# Mutations in a nanobody designed against a DUF4376 domain-containing protein

Target, from Alphaproteobacteria: MSIITIRPKTPTGADVNAERDRRLHMQPFTVAGYNATIVVEGDASDRQNLLALGTIAQGMIEAGSTDLMQYRDGANVVHALTPAQMHELWMKGAALISAVSRASWLLKDDPNGIPADFAEDSYWPA

Starting nanobody: QVQLQESGGGLVQAGGSLRLSCTTSGRTSGIIVTSWFRQAPGEEREFVGAIIWSDGSTYYADSVKGRFTISRDNAKNTFYLQMNSLKTEDTAVYYCAALVSESDSDGDLLGIYWGQGTQVTVSS

Predicted structure:
Amino acid sequence: MSIITIRPKTPTGADVNAERDRRLHMQPFTVAGYNATIVVEGDASDRQNLLALGTIAQGMIEAGSTDLMQYRDGANVVHALTPAQMHELWMKGAALISAVSRASWLLKDDPNGIPADFAEDSYWPA
Amino acid sequence: QVQLQESGGGLVQAGGSLRLSCTTSGRTSGIIVTSWFRQAPGEEREFVGAIIWSDGSTYYADSVKGRFTISRDNAKNTFYLQMNSLKTEDTAVYYCAALVSESDSDGDLLGIYWGQGTQVTVSS
Repeated sequence: MSIITIRPKTPTGADVNAERDRRLHMQPFTVAGYNATIVVEGDASDRQNLLALGTIAQGMIEAGSTDLMQYRDGANVVHALTPAQMHELWMKGAALISAVSRASWLLKDDPNGIPADFAEDSYWPA
Repeated sequence: QVQLQESGGGLVQAGGSLRLSCTTSGRTSGIIVTSWFRQAPGEEREFVGAIIWSDGSTYYADSVKGRFTISRDNAKNTFYLQMNSLKTEDTAVYYCAALVSESDSDGDLLGIYWGQGTQVTVSS
């Protein structure tokens, strides 16, 4: 007599990518000297905007400018940041992206296959 | 894969005006920022200003704020530096630059592309 066994779906690289994106989405940041939390949306468009502003901020810092820069966050709040604060926000966002991306690579490259519990916090940066 | 060419440099008297142009060509769809830098003899290259392509926001070094304006032609791949109230200390080689980001499913590819420079000389 055969018994039908239901088995968990095997995770794919696409499943890991979706979890990576979820962990980058709407993440809160603080920067020195700025009295508010900045909620970074974290999608590709926002990452390009952070890169643009961070790069400009570096030029402004080198030129001695303290003129405020505008960053619209994931909650549509506009933050007025000094070049140093804008650069810090970009560096912190890049650090999170790097750490989360590395975790996703380790999962996708696991020689035993992607673990069924890949979404557990222990596989991802704190 | 992006080429930039400056034009419009030259000799101008102090108090005068000059407009520099930067024409971008090649794979321009990934440009997210275009900017101007300058380098005087014996000095390091310094930031002059930038424009973000997605929303037109501009940023300037304090030394040029109120005198220089960056703009972009909506119809194309050209952006400008309008220089007014020029001073002898504005004498430099001016460079345009483009920050390019190419997105794919594995992340962004980043490149910075530079023009060859155009000389601006402000005489007293």

The site centred on a helical stretch of the target, polar at R47 and Q48 and largely hydrophobic from L51 to M60. Nanobody I32, V33, F47, A50, I52, Y59, L99 and L110 covered the hydrophobic part, while framework D62 and K65 met target loop residues S65 and D67. Numbering is sequential along each chain. Every structure and outcome was computed, and none came from an experiment.

## W53L, D108E and L110F

The mutations W53L, D108E and L110F strengthened the modelled interaction over the starting design and were kept. In CDR3, D108 had only grazed target R47 and Q48, whereas E108 formed a salt bridge with R47. F110 retained the leucine's contact with target L51, and nanobody position 53 made no steady contact in either form. Charge pairing may have helped, although no mutation was tested alone.

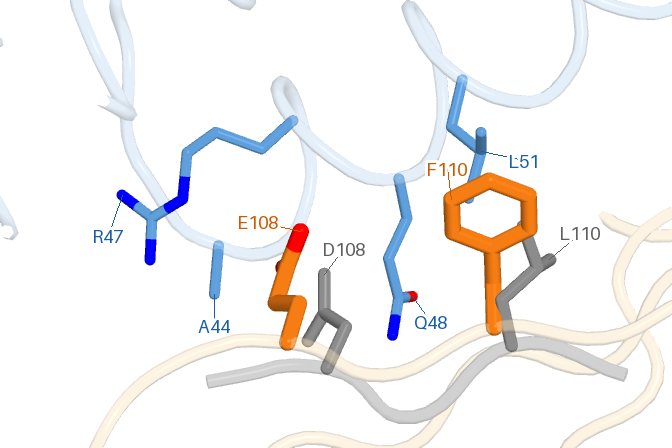
D108E and L110F (old side chains gray, new orange) with target A44, R47, Q48 and L51 (blue). Throughout, dashed lines are the polar contacts of just the one model drawn; the text goes by what most predictions agree on, which may be fewer bonds.

## S101F and G107D

Adding S101F and G107D made the modelled interaction stronger again, and this mutant became the best design so far. F101 lay against target Q48 and L51, which serine had scarcely reached, suggesting a benefit from covering more of the helix. Nanobody position 107 still had no steady partner. Nanobody S105 and D106 gained hydrogen bonds to target N17, while Y59 lost its bond to the target Q70 backbone.

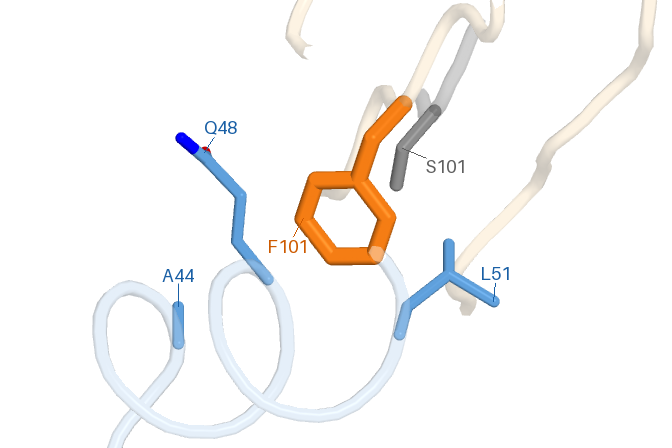
S101F with target A44, Q48 and L51.

## V33F, S103I and S105N

With V33F, S103I and S105N, the modelled interaction became much weaker, and the mutant was discarded. In CDR1, F33 kept the valine's contacts with target A52 and I56 and added T55, which nanobody L99 lost, possibly through crowding. N105 lacked the serine's backbone hydrogen bonds to target N17 and R20. I103, like serine, only brushed target A44.

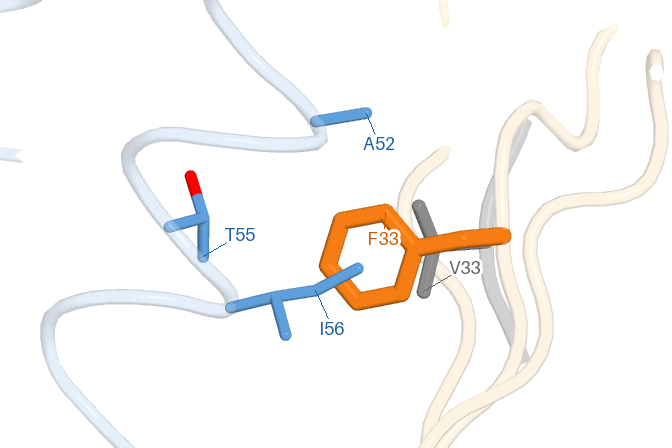
V33F with target A52, T55 and I56.

## I52P and D106E

I52P and D106E greatly weakened the modelled interaction and were not kept. In CDR2, proline still touched target I56 but lost the isoleucine's contact with target L53. E106 preserved the charge of D106 but neither its salt bridge to target K108 nor its hydrogen bond to target N17, so side-chain length may have mattered.

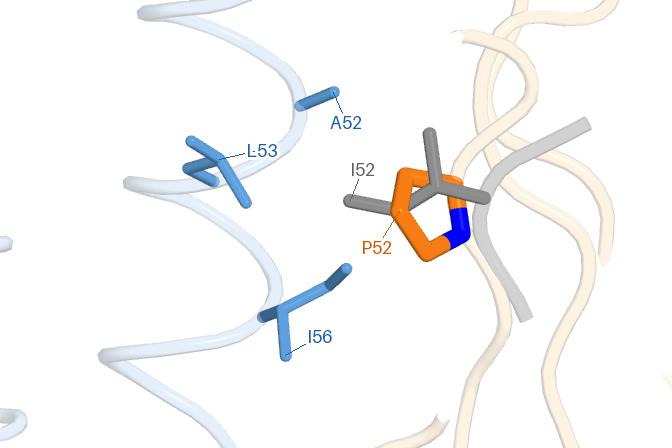
I52P with target A52, L53 and I56.

## V33F and F101S

The V33F and F101S mutant had a far weaker modelled interaction and was set aside. S101 offered target Q48 a hydrogen bond in place of the ring's packing against Q48 and L51. F33 again reached target T55 as nanobody L99 lost it. Crowding, lost nonpolar contact or both could have been responsible.

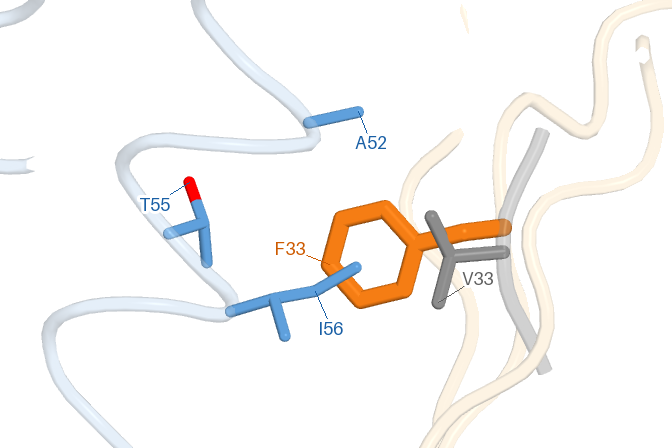
V33F beside target A52, T55 and I56.

## I32G and E108Q

Combining I32G with E108Q left the modelled interaction much weaker, so neither was retained. Glycine removed the side chain that had rested on target Q48 and A52. Neutral Q108 gave up the salt bridge with target R47 for a hydrogen bond to Q48. New contacts elsewhere, including nanobody F47 with target I56, apparently did not compensate.

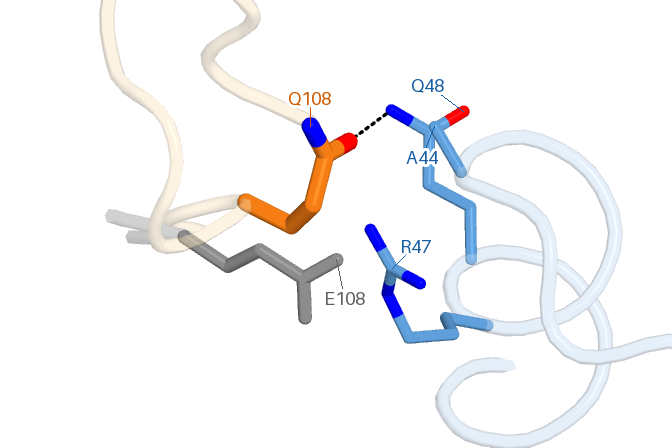
E108Q with target A44, R47 and Q48.

## A50V, Y59M and S103D

A50V, Y59M and S103D weakened the modelled interaction sharply and were dropped. Beforehand, nanobody A50 had touched target I56, Y59 had spanned target L53, I56, M60 and M69, and S103 had grazed target A44. The mutant could not be placed reliably, so its contacts offered no explanation.

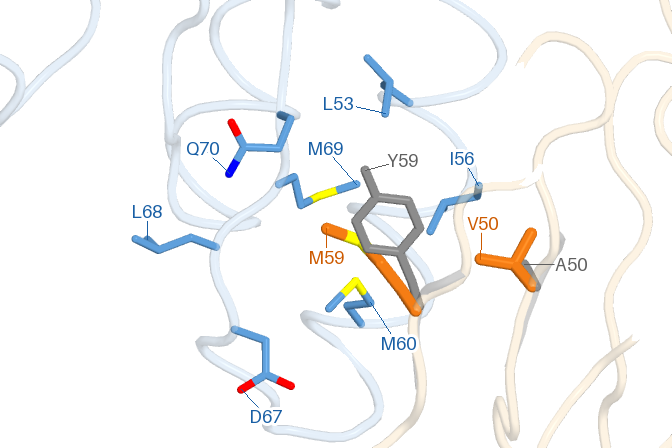
Y59M and A50V, laid onto the earlier design's pose, with target L53, I56, M60, D67, L68, M69 and Q70.

## I32W, I52F and D106Y

The modelled interaction was far weaker with I32W, I52F and D106Y, and the best design so far stood. W32 met target N49 instead of Q48 and A52, while F52 added target A52 to the isoleucine's contacts. Y106 lost the aspartate's links to target N17 and K108 and hardly reached R20. Nanobody V33 and Y59 also lost some helix contacts, suggesting that the added bulk disturbed the fit.

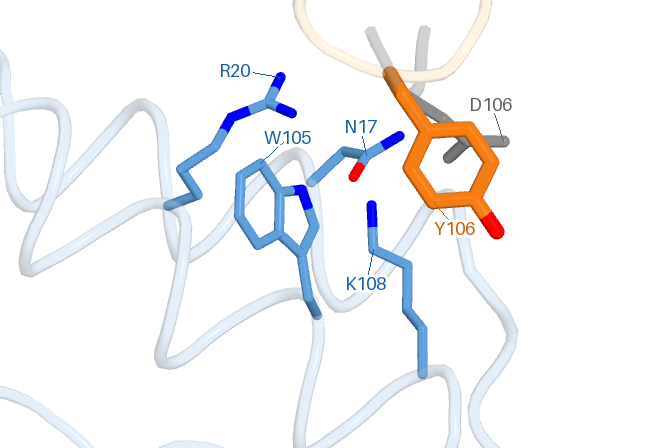
D106Y with target N17, R20, W105 and K108.

## Y59R, L99I and F110N

Y59R, L99I and F110N gave a much weaker modelled interaction and were rejected. No dependable pose emerged. The mutations put a charge where Y59 had covered a hydrophobic patch and altered both L99 and F110, which had rested on target L51, but the cause remained uncertain.

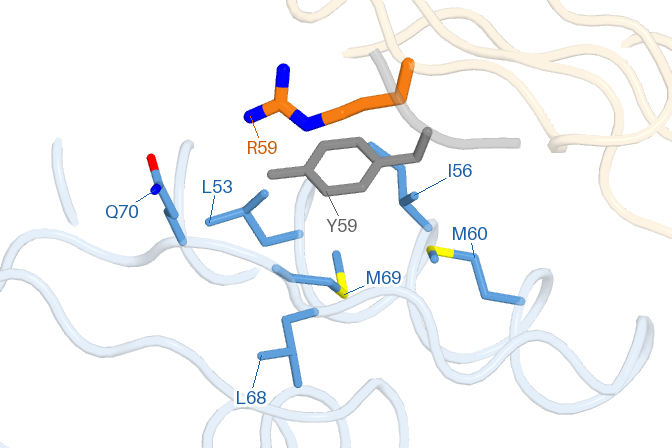
Y59R with target L53, I56, M60, L68, M69 and Q70.

## F101M and F110W

After F101M and F110W, the modelled interaction was essentially unchanged, and the pair was not adopted. M101 still lay against target Q48 and L51, and W110 against L51, so both positions seemed to tolerate another large hydrophobic residue. Nanobody S105 and D106 lost hydrogen bonds, while D106 gained a salt bridge with target R20.

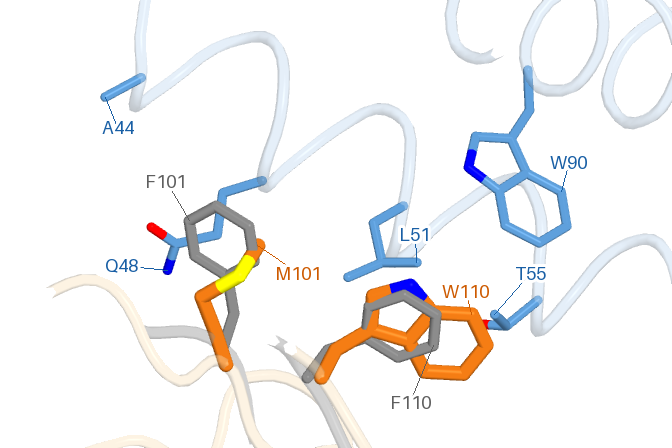
F101M and F110W with target A44, Q48, L51, T55 and W90.

## Y59M and S103I

Pairing Y59M with S103I made the modelled interaction much weaker, and both were left behind. M59 kept the tyrosine's contacts with target I56, M60 and M69 but not L53. I103 settled against target A44, which serine had only skimmed, and nanobody S105 lost its backbone bond to target R20. These modest shifts did not clearly explain so large a loss.

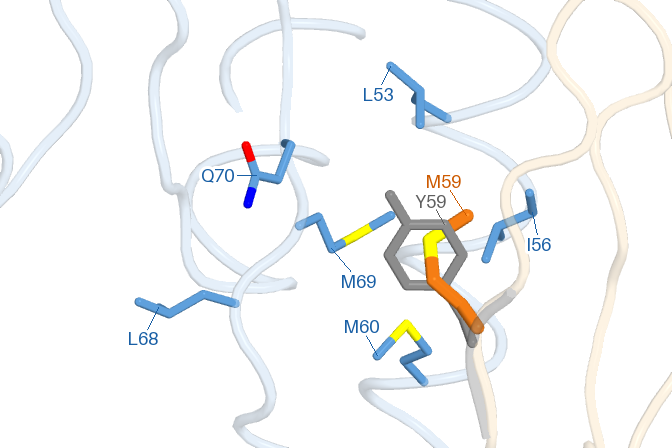
Y59M with target L53, I56, M60, L68, M69 and Q70.

## Y59R, F101N and F110Y

The mutant carrying Y59R, F101N and F110Y showed a far weaker modelled interaction and went no further. All three mutations raised the polarity of side chains that had covered target L51 or the patch around I56. That mismatch was a plausible cause, but there was no trustworthy pose to check it against.

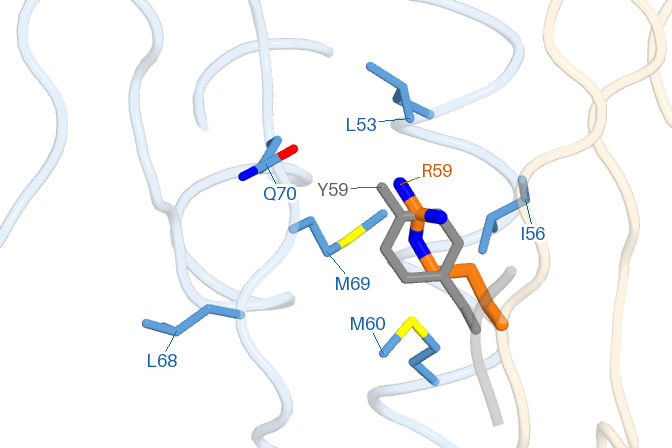
Y59R beside target L53, I56, M60, L68, M69 and Q70.

## A50D, S103D and D106P

A50D, S103D and D106P severely weakened the modelled interaction and were discarded. The mutant's placement was uncertain. Aspartates replaced small residues near nonpolar target I56 and A44, where burying a charge would probably be costly, and proline removed the acid that had paired with target K108.

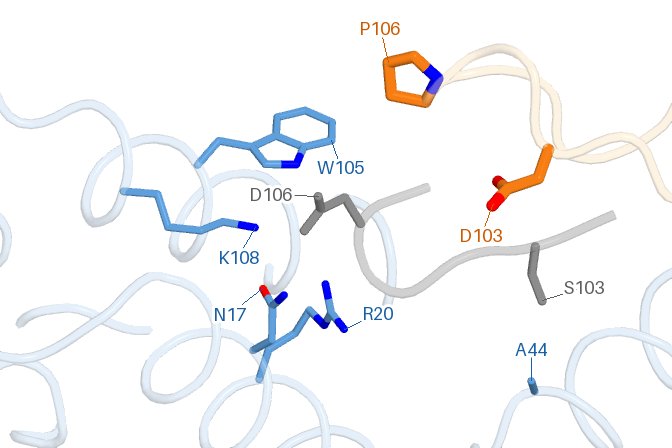
D106P and S103D, laid onto the earlier design's pose, with target N17, R20, A44, W105 and K108.

## Y59W, L99H and E108Q

With Y59W, L99H and E108Q, the modelled interaction was much weaker than that of the best design so far, which remained in place. The mutations enlarged the ring facing target I56, put a polar residue where leucine had met target L51 and T55, and neutralized the partner of target R47. Without a reliable pose, the new contacts could not be assessed.

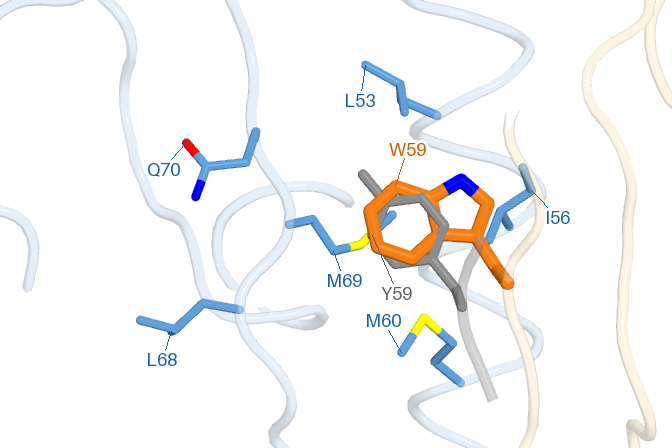
Y59W with target L53, I56, M60, L68, M69 and Q70.

## D107A, E108D and G111S

D107A, E108D and G111S strengthened the modelled interaction and were kept. A107 lightly touched target W105, whereas D107 had lacked a steady partner, as did both G111 and S111. D108, the starting residue, now maintained the salt bridge to target R47, so either acid could form it. Nanobody S103 gained a hydrogen bond to target R47, and D106 gained one to target W105 while losing that to N17. CDR3 may have seated better, but no single mutation could be credited.

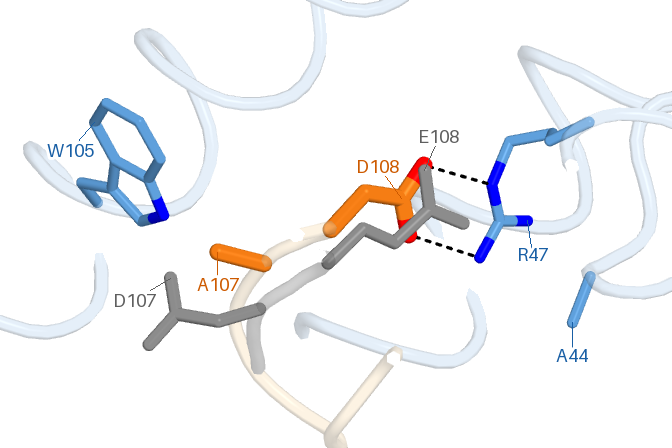
E108D and D107A with target A44, R47 and W105.

## The design with W53L, S101F, G107A, L110F and G111S

The best design overall carried these five net mutations. Its interface was confidently predicted, and its modelled interaction was far stronger than at the start.

Final nanobody: QVQLQESGGGLVQAGGSLRLSCTTSGRTSGIIVTSWFRQAPGEEREFVGAIILSDGSTYYADSVKGRFTISRDNAKNTFYLQMNSLKTEDTAVYYCAALVFESDSDADLFSIYWGQGTQVTVSS

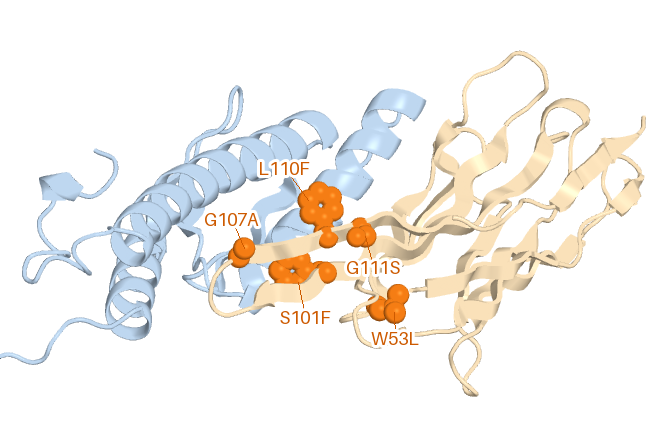
The final complex, with the target pale blue, the nanobody pale orange and side chains differing from the start as orange spheres.

## What the target wanted from a binder

The predictions favored hydrophobic coverage of the target helix by nanobody I32, V33, F47, A50, I52 and L99, with tyrosine at 59 spanning target L53, I56, M60 and M69. They also favored large nonpolar side chains at nanobody 101 and 110 against target L51. At the polar edges, the preferred designs paired an acid at 108 with target R47, aspartate at 106 with target K108, the S105 backbone with target N17 and R20, and framework D62 and K65 with target S65 and D67.

The changes to avoid were replacing nanobody Y59, adding aromatic bulk at 32, 33 or 52, trimming the side chains that covered the helix, placing polar groups against its hydrophobic face, and removing the acids at 106 or 108. Each was tested only alongside other mutations, so these cautions remained inferences.